Engineer: The target is a GNAT family acetyltransferase from Neisseria.

Target sequence: MTNAVQHFPETRTFILSVGREQAGHLNYEISDGIWNITHTVVDPAFRGQGLAKVLVEAAIEEAKKHQVGLTASCDYAAAVLAKRKA

Starting nanobody sequence: DVQLVESGGGLVQPGGSLRLSCAASGRTSSIIFMGWFRQAPGKEREFIGAINVKIGLIYYALSEKGRFTISRDNSKNTLYLQMNSLRPEDTAVYYCAAEALPDSGSDEERYWGQGTLVTVSS

Here is the predicted structure of the unmutated complex.
């Protein structure tokens, strides 16, 4: 199964696709140069495949690439961030 | 392919309002975002805002000062930009843009309209 995550900086969104279908998204906000993940959503039809984690990990890698801090107010993303730091 | 056609540009006095429209046609089911940019003479193209067409969430550029409102008519694949309290520095060519998921055998991600000129006389 082919999946991909694309980053759209103008809308502060990551889009997860499976094939040619949008299967989920992640939104963030920027405050004082720090990215805060506000939403991590996977459509119900695509759940149970670890795709929400794929979205959050894509955001982590992009923030790391840009040398910016990353926090989360979204419960799922916050849990993923906490585990990686632990 | 996606085709975008802007309309509604023209001459307006400072303090005035104008509503721009952008009609989308063609492979519209692949569109993720529709949005507005502008380019003033001698300046780089500037993002104004966009809507995620699937979920309806609207995003504005961080520099946006709240005078512009984006909306969309889902039944007609038409994006709107309502511009209020216009000033001479808003004079620019306004472009509609669409971001789409890649098609098989295509690398194109963004489509542009031809632009519509907005002139705010000082």
């Amino acid at each position: 199964m082919t999946n991909a995550v694309q980053h759209f900086p103008e809308t502060r969104t990551f889009i997860l696709s499976v094939g040619r279908e949008q299967a989920g998204h992640l939104n963030y906000e920027i405050s004082d140069g720090i990215w805060n993940i506000t939403h991590t959503v996977v459509d119900p039809a695509f759940r149970g495949q670890g795709l929400a984690k794929v979205l959050v990990e894509a955001a982590i890698e992009e923030a790391k690439k840009h040398q910016v801090g990353l926090t989360a107010s979204c419960d799922y993303a916050a849990a993923v961030l906490a585990k990686r730091k632990a | 392919d996606v085709q975008l056609v802007e309309s509604g540009g023209g001459l307006v006095q400072p303090g005035g309002s104008l509503r721009l429209s952008c009609a989308a046609s063609g492979r519209t089911s692949s569109i993720i975002f529709m949005g507005w940019f502008r380019q003033a003479p001698g300046k780089e193209r500037e993002f104004i805002g966009a809507i995620n067409v699937k979920i309806g969430l609207i995003y504005y550029a961080l520099s946006e000062k709240g005078r512009f409102t984006i909306s969309r008519d889902n039944s007609k694949n038409t994006l709107y930009l309502q511009m209020n309290s216009l000033r001479p520095e808003d004079t620019a060519v306004y472009y509609c843009a669409a971001e789409a998921l890649p098609d098989s055998g295509s690398d194109e991600e963004r489509y542009w309209g031809q632009g519509t000129l907005v002139t705010v006389s000082s």

Analyst: Every structure and every effect on binding here is a computational prediction, not a measurement.

Engineer: The first step changes the binder's Leu57 to Asn, in CDR2. What happens?

Analyst: Leu57 only grazes the target's Asn27. The predicted effect is positive, so this variant becomes the parent, the design that later steps build on. Asn57 lightly touches target His25 and Asn27, and an amide may suit those polar neighbours better than leucine does.

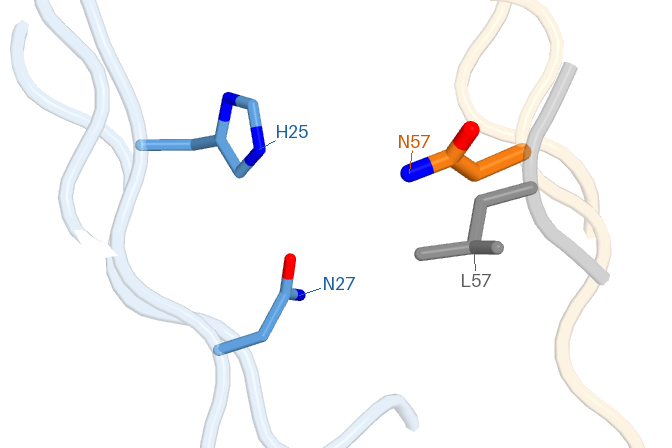
Leu57 to Asn near His25 and Asn27, with the old side chain gray, the new one orange and target residues blue. In every panel, a dashed line is a polar contact in that particular model; the text follows the consensus of the predictions, so the two can differ.

Engineer: What about Lys54 to Thr, also in CDR2?

Analyst: Lys54 forms a salt bridge with target Asp43, lies against target Gln22 and hydrogen-bonds to its backbone. Computed binding goes down sharply, and no reliable pose emerges. Threonine probably lacks both the reach and the charge for that job.

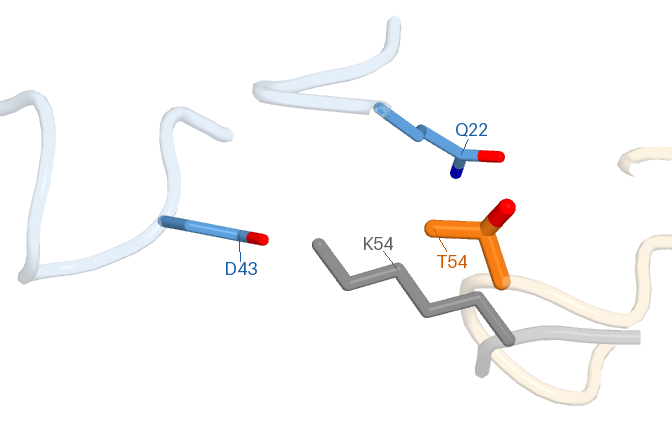
Lys54 to Thr, overlaid on the parent's pose, with target Gln22 and Asp43.

Engineer: And Ile55 to Val in CDR2, together with Glu108 to Ser in CDR3?

Analyst: Ile55 rests on target His25, while Glu108 has no lasting contact. The pair comes out far ahead in the prediction and is carried forward. Val55 still meets His25, and Ser108 hydrogen-bonds to target Gln6 through both backbone and side chain. Binder Asn52 also gains a hydrogen bond to target Gln22, and binder Tyr59 packs against target Thr13. A small serine may let CDR3 approach the target strand, though neither substitution is tested alone.

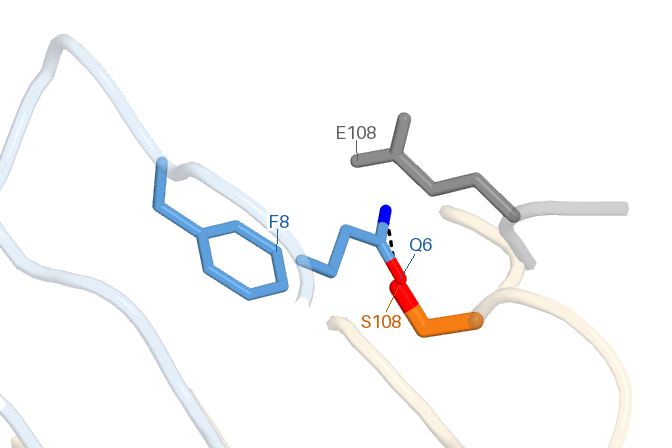
Glu108 to Ser, with the old binder overlaid on the new pose, beside target Gln6 and Phe8.

Engineer: How does Phe33 to Ile in CDR1 fare with Lys54 to His?

Analyst: Phe33 covers the target's Phe8, Thr11, Thr13 and Ile15, and Lys54 holds the target's Gln22 and Asp43. Predicted binding is much weaker, with no dependable placement. Replacing the lysine is costly by itself, so isoleucine's share is unclear.

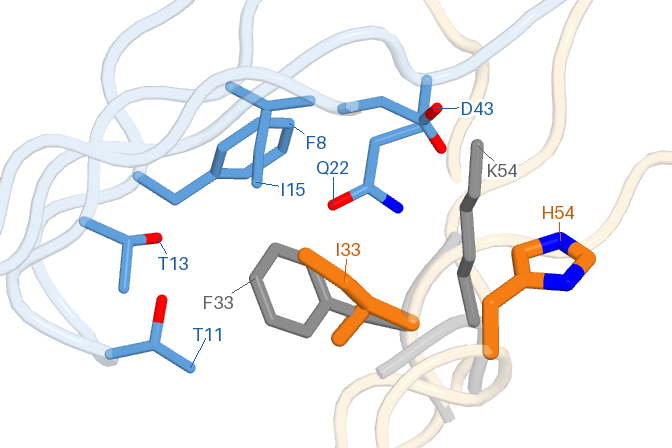
Phe33 to Ile and Lys54 to His on the parent's pose, with target Phe8, Thr11, Thr13, Ile15, Gln22 and Asp43.

Engineer: Next is Phe33 to Thr, with Asp107 to Thr in CDR3.

Analyst: Phe33 sits on that same patch, and Asp107 leans on target Gln6. This is predicted to be strongly deleterious, and the pose is uncertain. Threonine may cover too little of the patch, but either substitution could contribute.

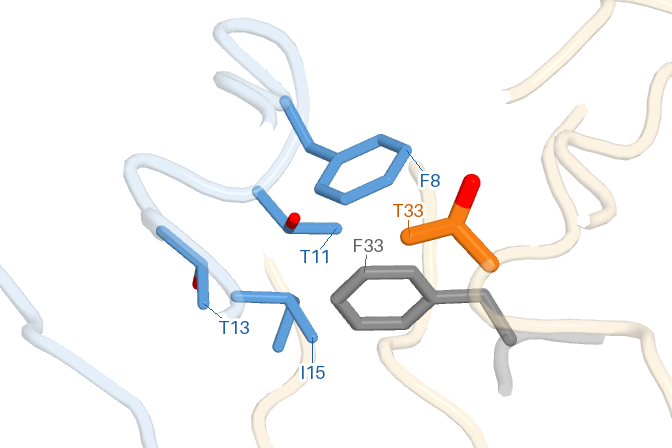
Phe33 to Thr beside target Phe8, Thr11, Thr13 and Ile15.

Engineer: Suppose Phe33 to Val comes with Tyr59 to Phe in CDR2?

Analyst: Both rings touch target Thr11 and Thr13, and Tyr59 also hydrogen-bonds to target Asn27. The variant falls far behind in the prediction, without a trustworthy pose. It removes a ring at one position and a hydroxyl at the other, plausibly costing both packing and a hydrogen bond.

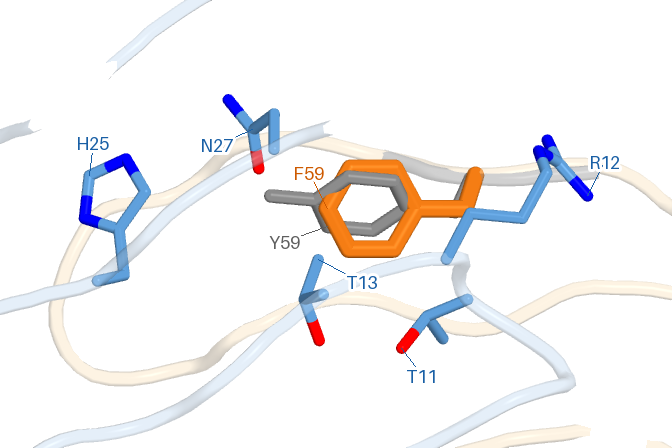
Tyr59 to Phe on the parent's pose, near target Thr11, Thr13 and Asn27.

Engineer: What do Asn52 to Thr and Asn57 to Thr do in CDR2?

Analyst: Asn52 hydrogen-bonds to target Gln22, and Asn57 brushes target His25 and Asn27. The predicted effect is strongly negative. Neither threonine keeps a stable contact, and binder Phe33 loses target Thr13 and Ile15. Threonine's polar group may fall short of where an amide reaches.

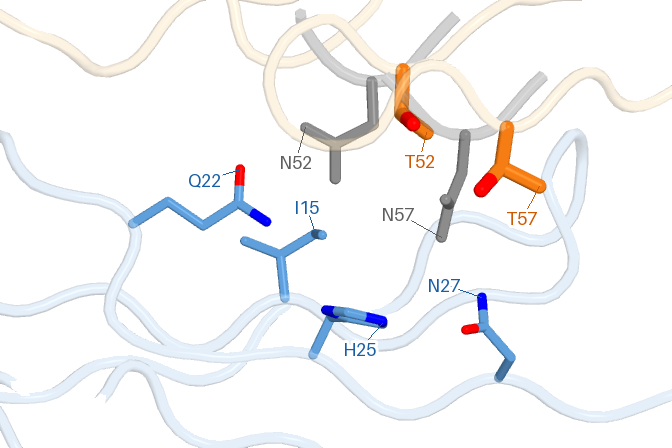
Asn52 to Thr and Asn57 to Thr, with target Ile15, Gln22, His25 and Asn27.

Engineer: And Tyr59 to Asn by itself?

Analyst: Tyr59 spans target Thr11 and Thr13 while bonding to target Asn27. Computed binding drops steeply, leaving no credible pose. Asparagine can form hydrogen bonds, but presumably cannot replace the ring's length and surface.

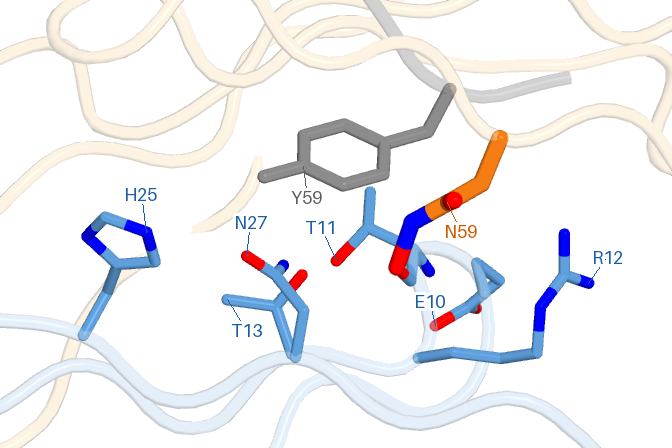
Tyr59 to Asn near target Thr11, Thr13 and Asn27.

Engineer: The next step pairs Asn52 to His with Ser108 to Leu.

Analyst: These residues hydrogen-bond to target Gln22 and Gln6, respectively. Predicted binding is far weaker, and the binder cannot be placed with confidence. Leucine has no hydroxyl to offer, and either bulkier side chain might crowd its polar partner.

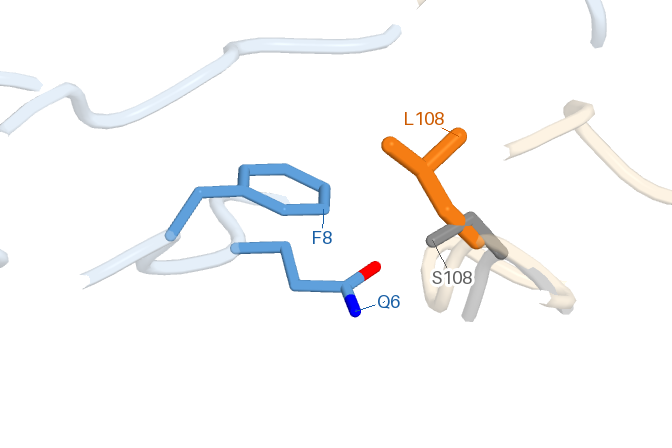
Ser108 to Leu on the parent's pose, beside target Gln6 and Phe8.

Engineer: How about Ile32 to Ser in CDR1, with Asp107 to Phe?

Analyst: Ile32 contacts target Ile15, and Asp107 contacts target Gln6. The pair comes out behind in the prediction. Ser32 only skims target Phe8, Ile15 and Gln22, while Phe107 lies against target Ala4 and Gln6. The CDR3 backbone gains hydrogen bonds to target Arg20, but binder Lys54 and Tyr60 lose theirs to target Gln22 and Arg12. Binder Glu99 also ends up near the like-charged target Glu10. The new contacts seem not to repay these costs.

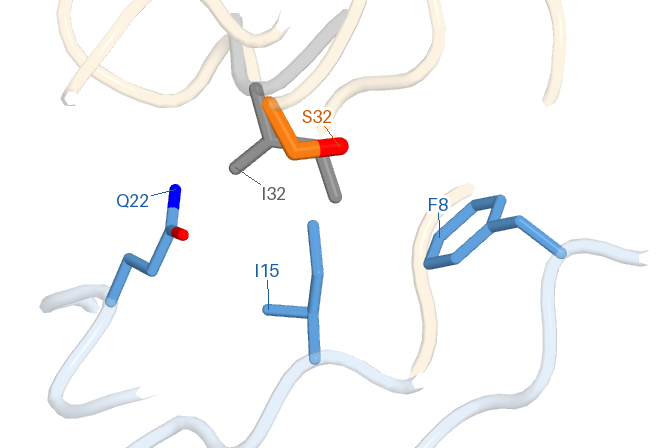
Ile32 to Ser with target Phe8, Ile15 and Gln22.

Engineer: And Ile32 to Pro, with Leu101 to Tyr in CDR3?

Analyst: Ile32 meets target Ile15, and Leu101 rests against target Ser17 and Arg20. The combination is predicted to be highly deleterious, with no clear pose. Proline could distort CDR1, or tyrosine could be too bulky for its spot.

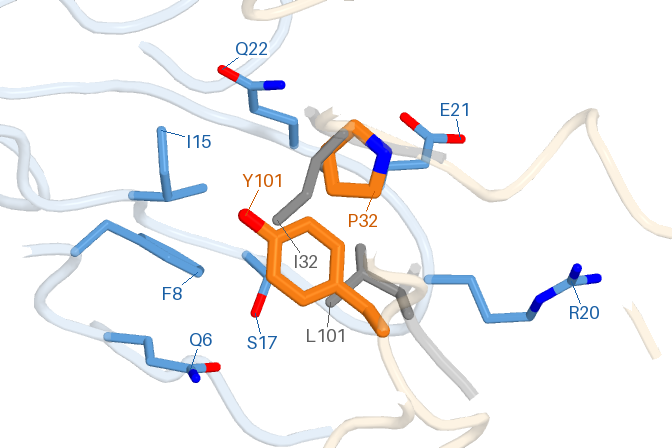
Ile32 to Pro and Leu101 to Tyr on the parent's pose, near target Ile15, Ser17 and Arg20.

Engineer: What follows from Phe33 to Leu plus Val55 to Gln?

Analyst: Phe33 covers target Phe8, Thr11, Thr13 and Ile15, and Val55 touches target His25. Computed binding goes down. Gln55 retains His25, while Leu33 keeps Phe8 and Ile15 but misses both threonines. Leucine appears to supply the hydrophobicity without the ring's breadth, though glutamine may also matter.

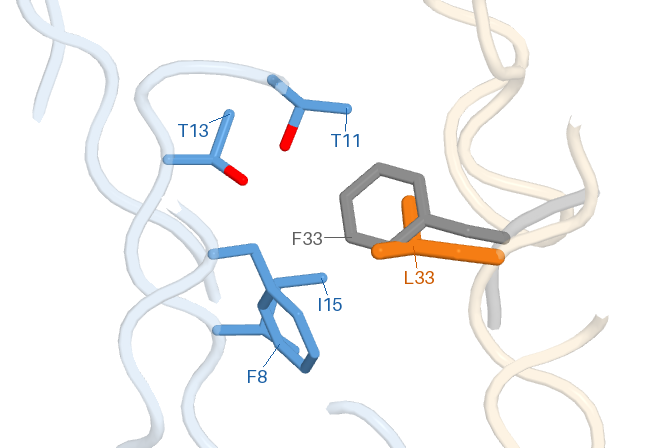
Phe33 to Leu beside target Phe8, Thr11, Thr13 and Ile15.

Engineer: Then Phe33 to Tyr, with Gly105 to Thr in CDR3?

Analyst: Phe33 occupies its usual patch, whereas Gly105 has no persistent partner. The predicted effect is very negative, and the pose is unresolved. The added hydroxyl may be hard to bury, or threonine may restrict a loop that needs glycine's flexibility.

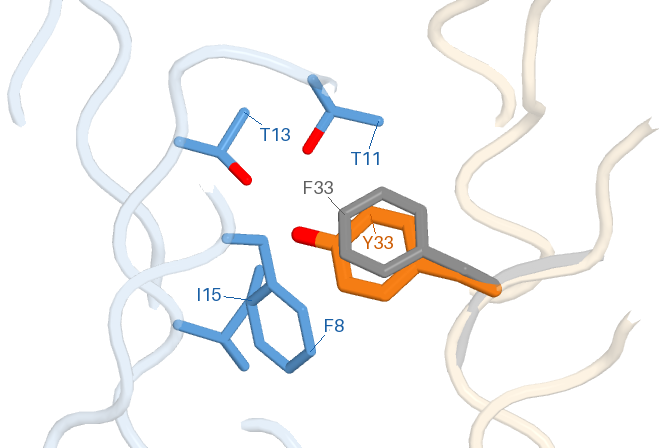
Phe33 to Tyr on the parent's pose, with target Phe8, Thr11, Thr13 and Ile15.

Engineer: What does Ala50 to Leu do alone, in CDR2?

Analyst: Ala50 just reaches target Thr11. Predicted binding becomes much weaker. Leu50 packs against Thr11, but binder Tyr60 loses its backbone hydrogen bond to target Arg12. The extra bulk probably wedges the surfaces apart.

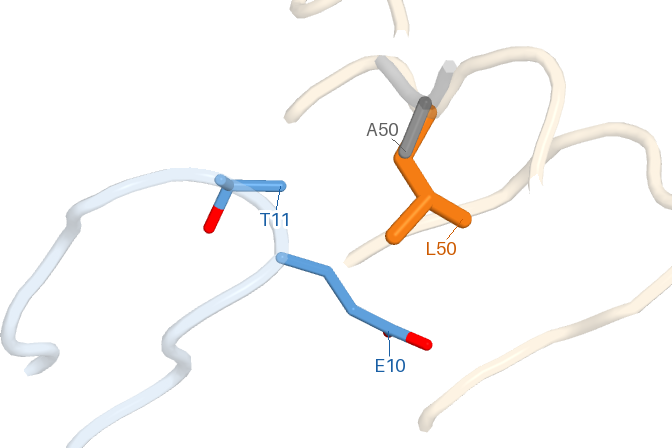
Ala50 to Leu beside target Glu10 and Thr11.

Engineer: And Arg110 to Asp in CDR3?

Analyst: Arg110 makes a salt bridge with target Glu10. The variant lands far behind in the prediction and has no convincing pose. Reversing the charge likely turns attraction into repulsion.

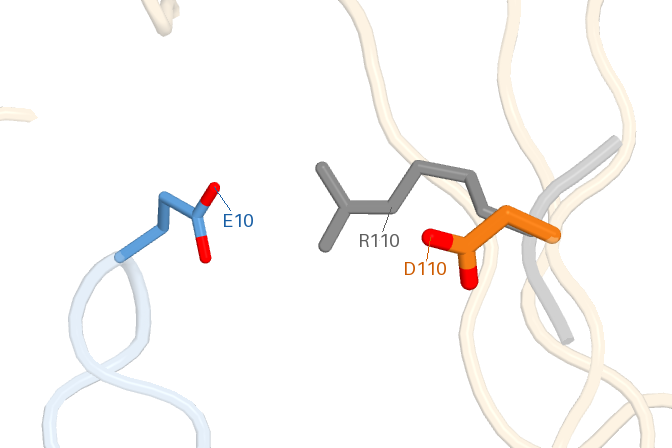
Arg110 to Asp on the parent's pose, opposite target Glu10.

Engineer: What if Phe33 to Tyr comes with Pro102 to Leu in CDR3?

Analyst: Phe33 lies on the patch around target Phe8, and Pro102 grazes target Arg20. Computed binding falls heavily, again without a reliable pose. Both Tyr33 variants behave this way, which casts suspicion on the hydroxyl without isolating it.

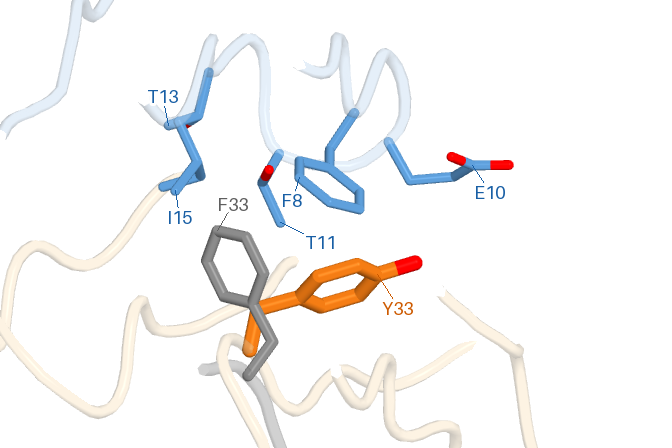
Phe33 to Tyr near target Phe8, Thr11, Thr13 and Ile15.

Engineer: Next are Glu99 to His and Pro102 to Thr, both in CDR3.

Analyst: Glu99 sits against target Phe8, and Pro102 has only that light touch on target Arg20. This step is predicted to be beneficial and gives the new parent. His99 keeps the Phe8 contact, and Thr102 has no regular partner. Binder Gly105 gains a backbone hydrogen bond to target Ser17, although binder Tyr59 loses target Thr13. Removing a negative charge near target Glu10 may help, as may freeing the loop from proline.

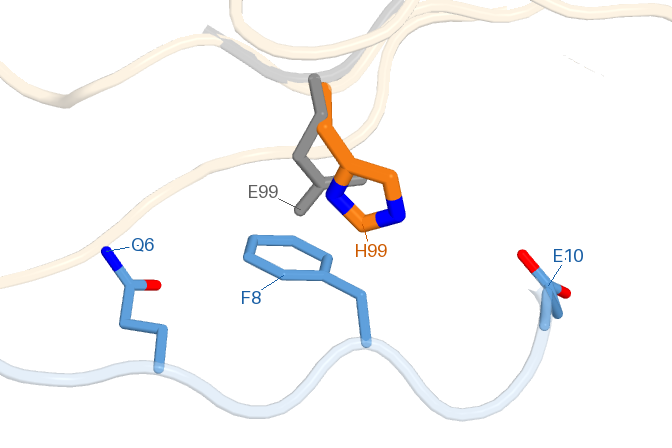
Glu99 to His with target Gln6, Phe8 and Glu10.

Engineer: How do Phe33 to Thr and Tyr59 to Thr compare with that parent?

Analyst: Phe33 still covers its patch, and Tyr59 contacts target Thr11 and Asn27. Predicted binding is far weaker. Thr33 holds only target Phe8 and Thr11, while Thr59 meets target Glu10, Thr11 and Arg12, bonding to the Thr11 backbone. Binder Asn52 and Asn57 also pick up Thr11, and the hydrogen bonds to target Gln22 disappear. Without the two rings, the interface seems to shift toward the target's helix.

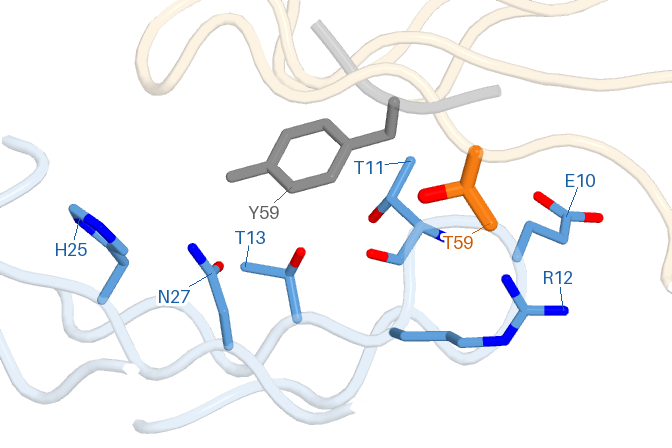
Tyr59 to Thr near target Glu10, Thr11, Arg12 and Asn27.

Engineer: And Ser104 to Arg with Gly105 to Ala, in CDR3?

Analyst: Ser104 brushes target Gly19, and the Gly105 backbone bonds to target Ser17. The predicted effect is negative. Arg104 finds no stable partner, and Ala105 trades that bond for faint contact with target Thr2 and Ala4. Binder Asp103 gains a salt bridge to target Arg20, so the loop apparently rearranges, at a net cost.

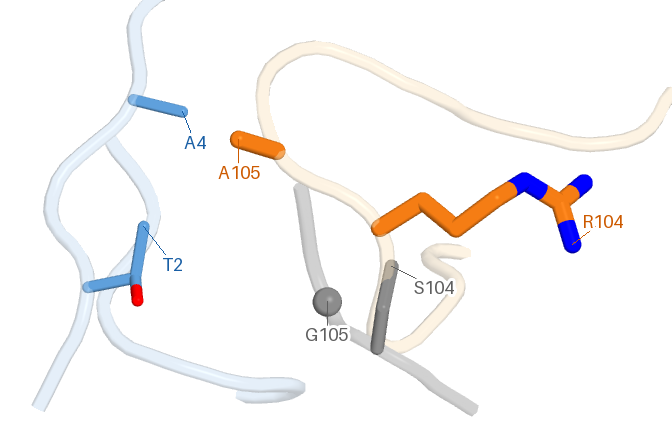
Ser104 to Arg and Gly105 to Ala, with the old binder overlaid on the new pose, near target Thr2 and Ala4.

Engineer: Which design ranks highest overall?

Analyst: The one carrying Ile55 to Val, Leu57 to Asn, Glu99 to His, Pro102 to Thr and Glu108 to Ser. Its predicted binding is much stronger than the start's, and its interface is modelled with confidence.

Final sequence: DVQLVESGGGLVQPGGSLRLSCAASGRTSSIIFMGWFRQAPGKEREFIGAINVKVGNIYYALSEKGRFTISRDNSKNTLYLQMNSLRPEDTAVYYCAAHALTDSGSDSERYWGQGTLVTVSS

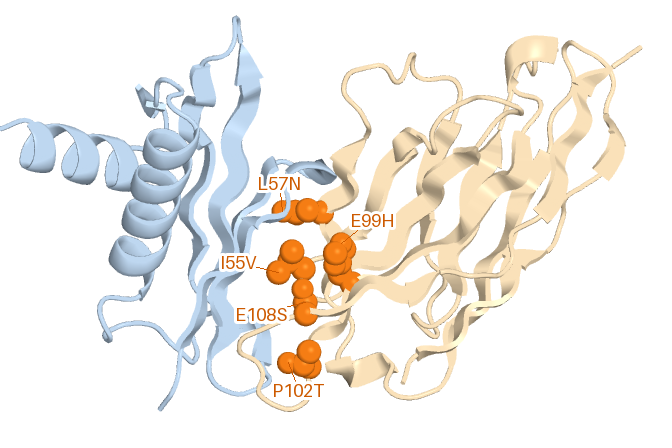
The final complex, with the target pale blue, the binder pale orange and side chains that differ from the start as orange spheres.

Engineer: So what does this target want from a binder?

Analyst: The clearest evidence comes from single substitutions. There the predictions favor positive charges at binder positions 54 and 110, facing target Asp43 and Glu10, and a tyrosine at 59 reaching target Thr11 and Asn27. They also favor a small residue at 50 and asparagine over leucine at 57.

The paired steps suggest phenylalanine at 33 for the target's Phe8, Thr11, Thr13 and Ile15, since every variant replacing it is predicted to bind more weakly. They also support hydrophobic side chains at binder positions 32, 55 and 101, His99 together with Thr102, and hydrogen bonds from Asn52, Gly105 and Ser108 to target Gln22, Ser17 and Gln6, respectively.

The predictions disfavor shrinking the rings at 33 and 59, removing either positive charge, or adding bulk where the binder uses Ala50, Gly105 or Ser108. An added contact is a poor trade when it displaces the hydrogen bonds around it.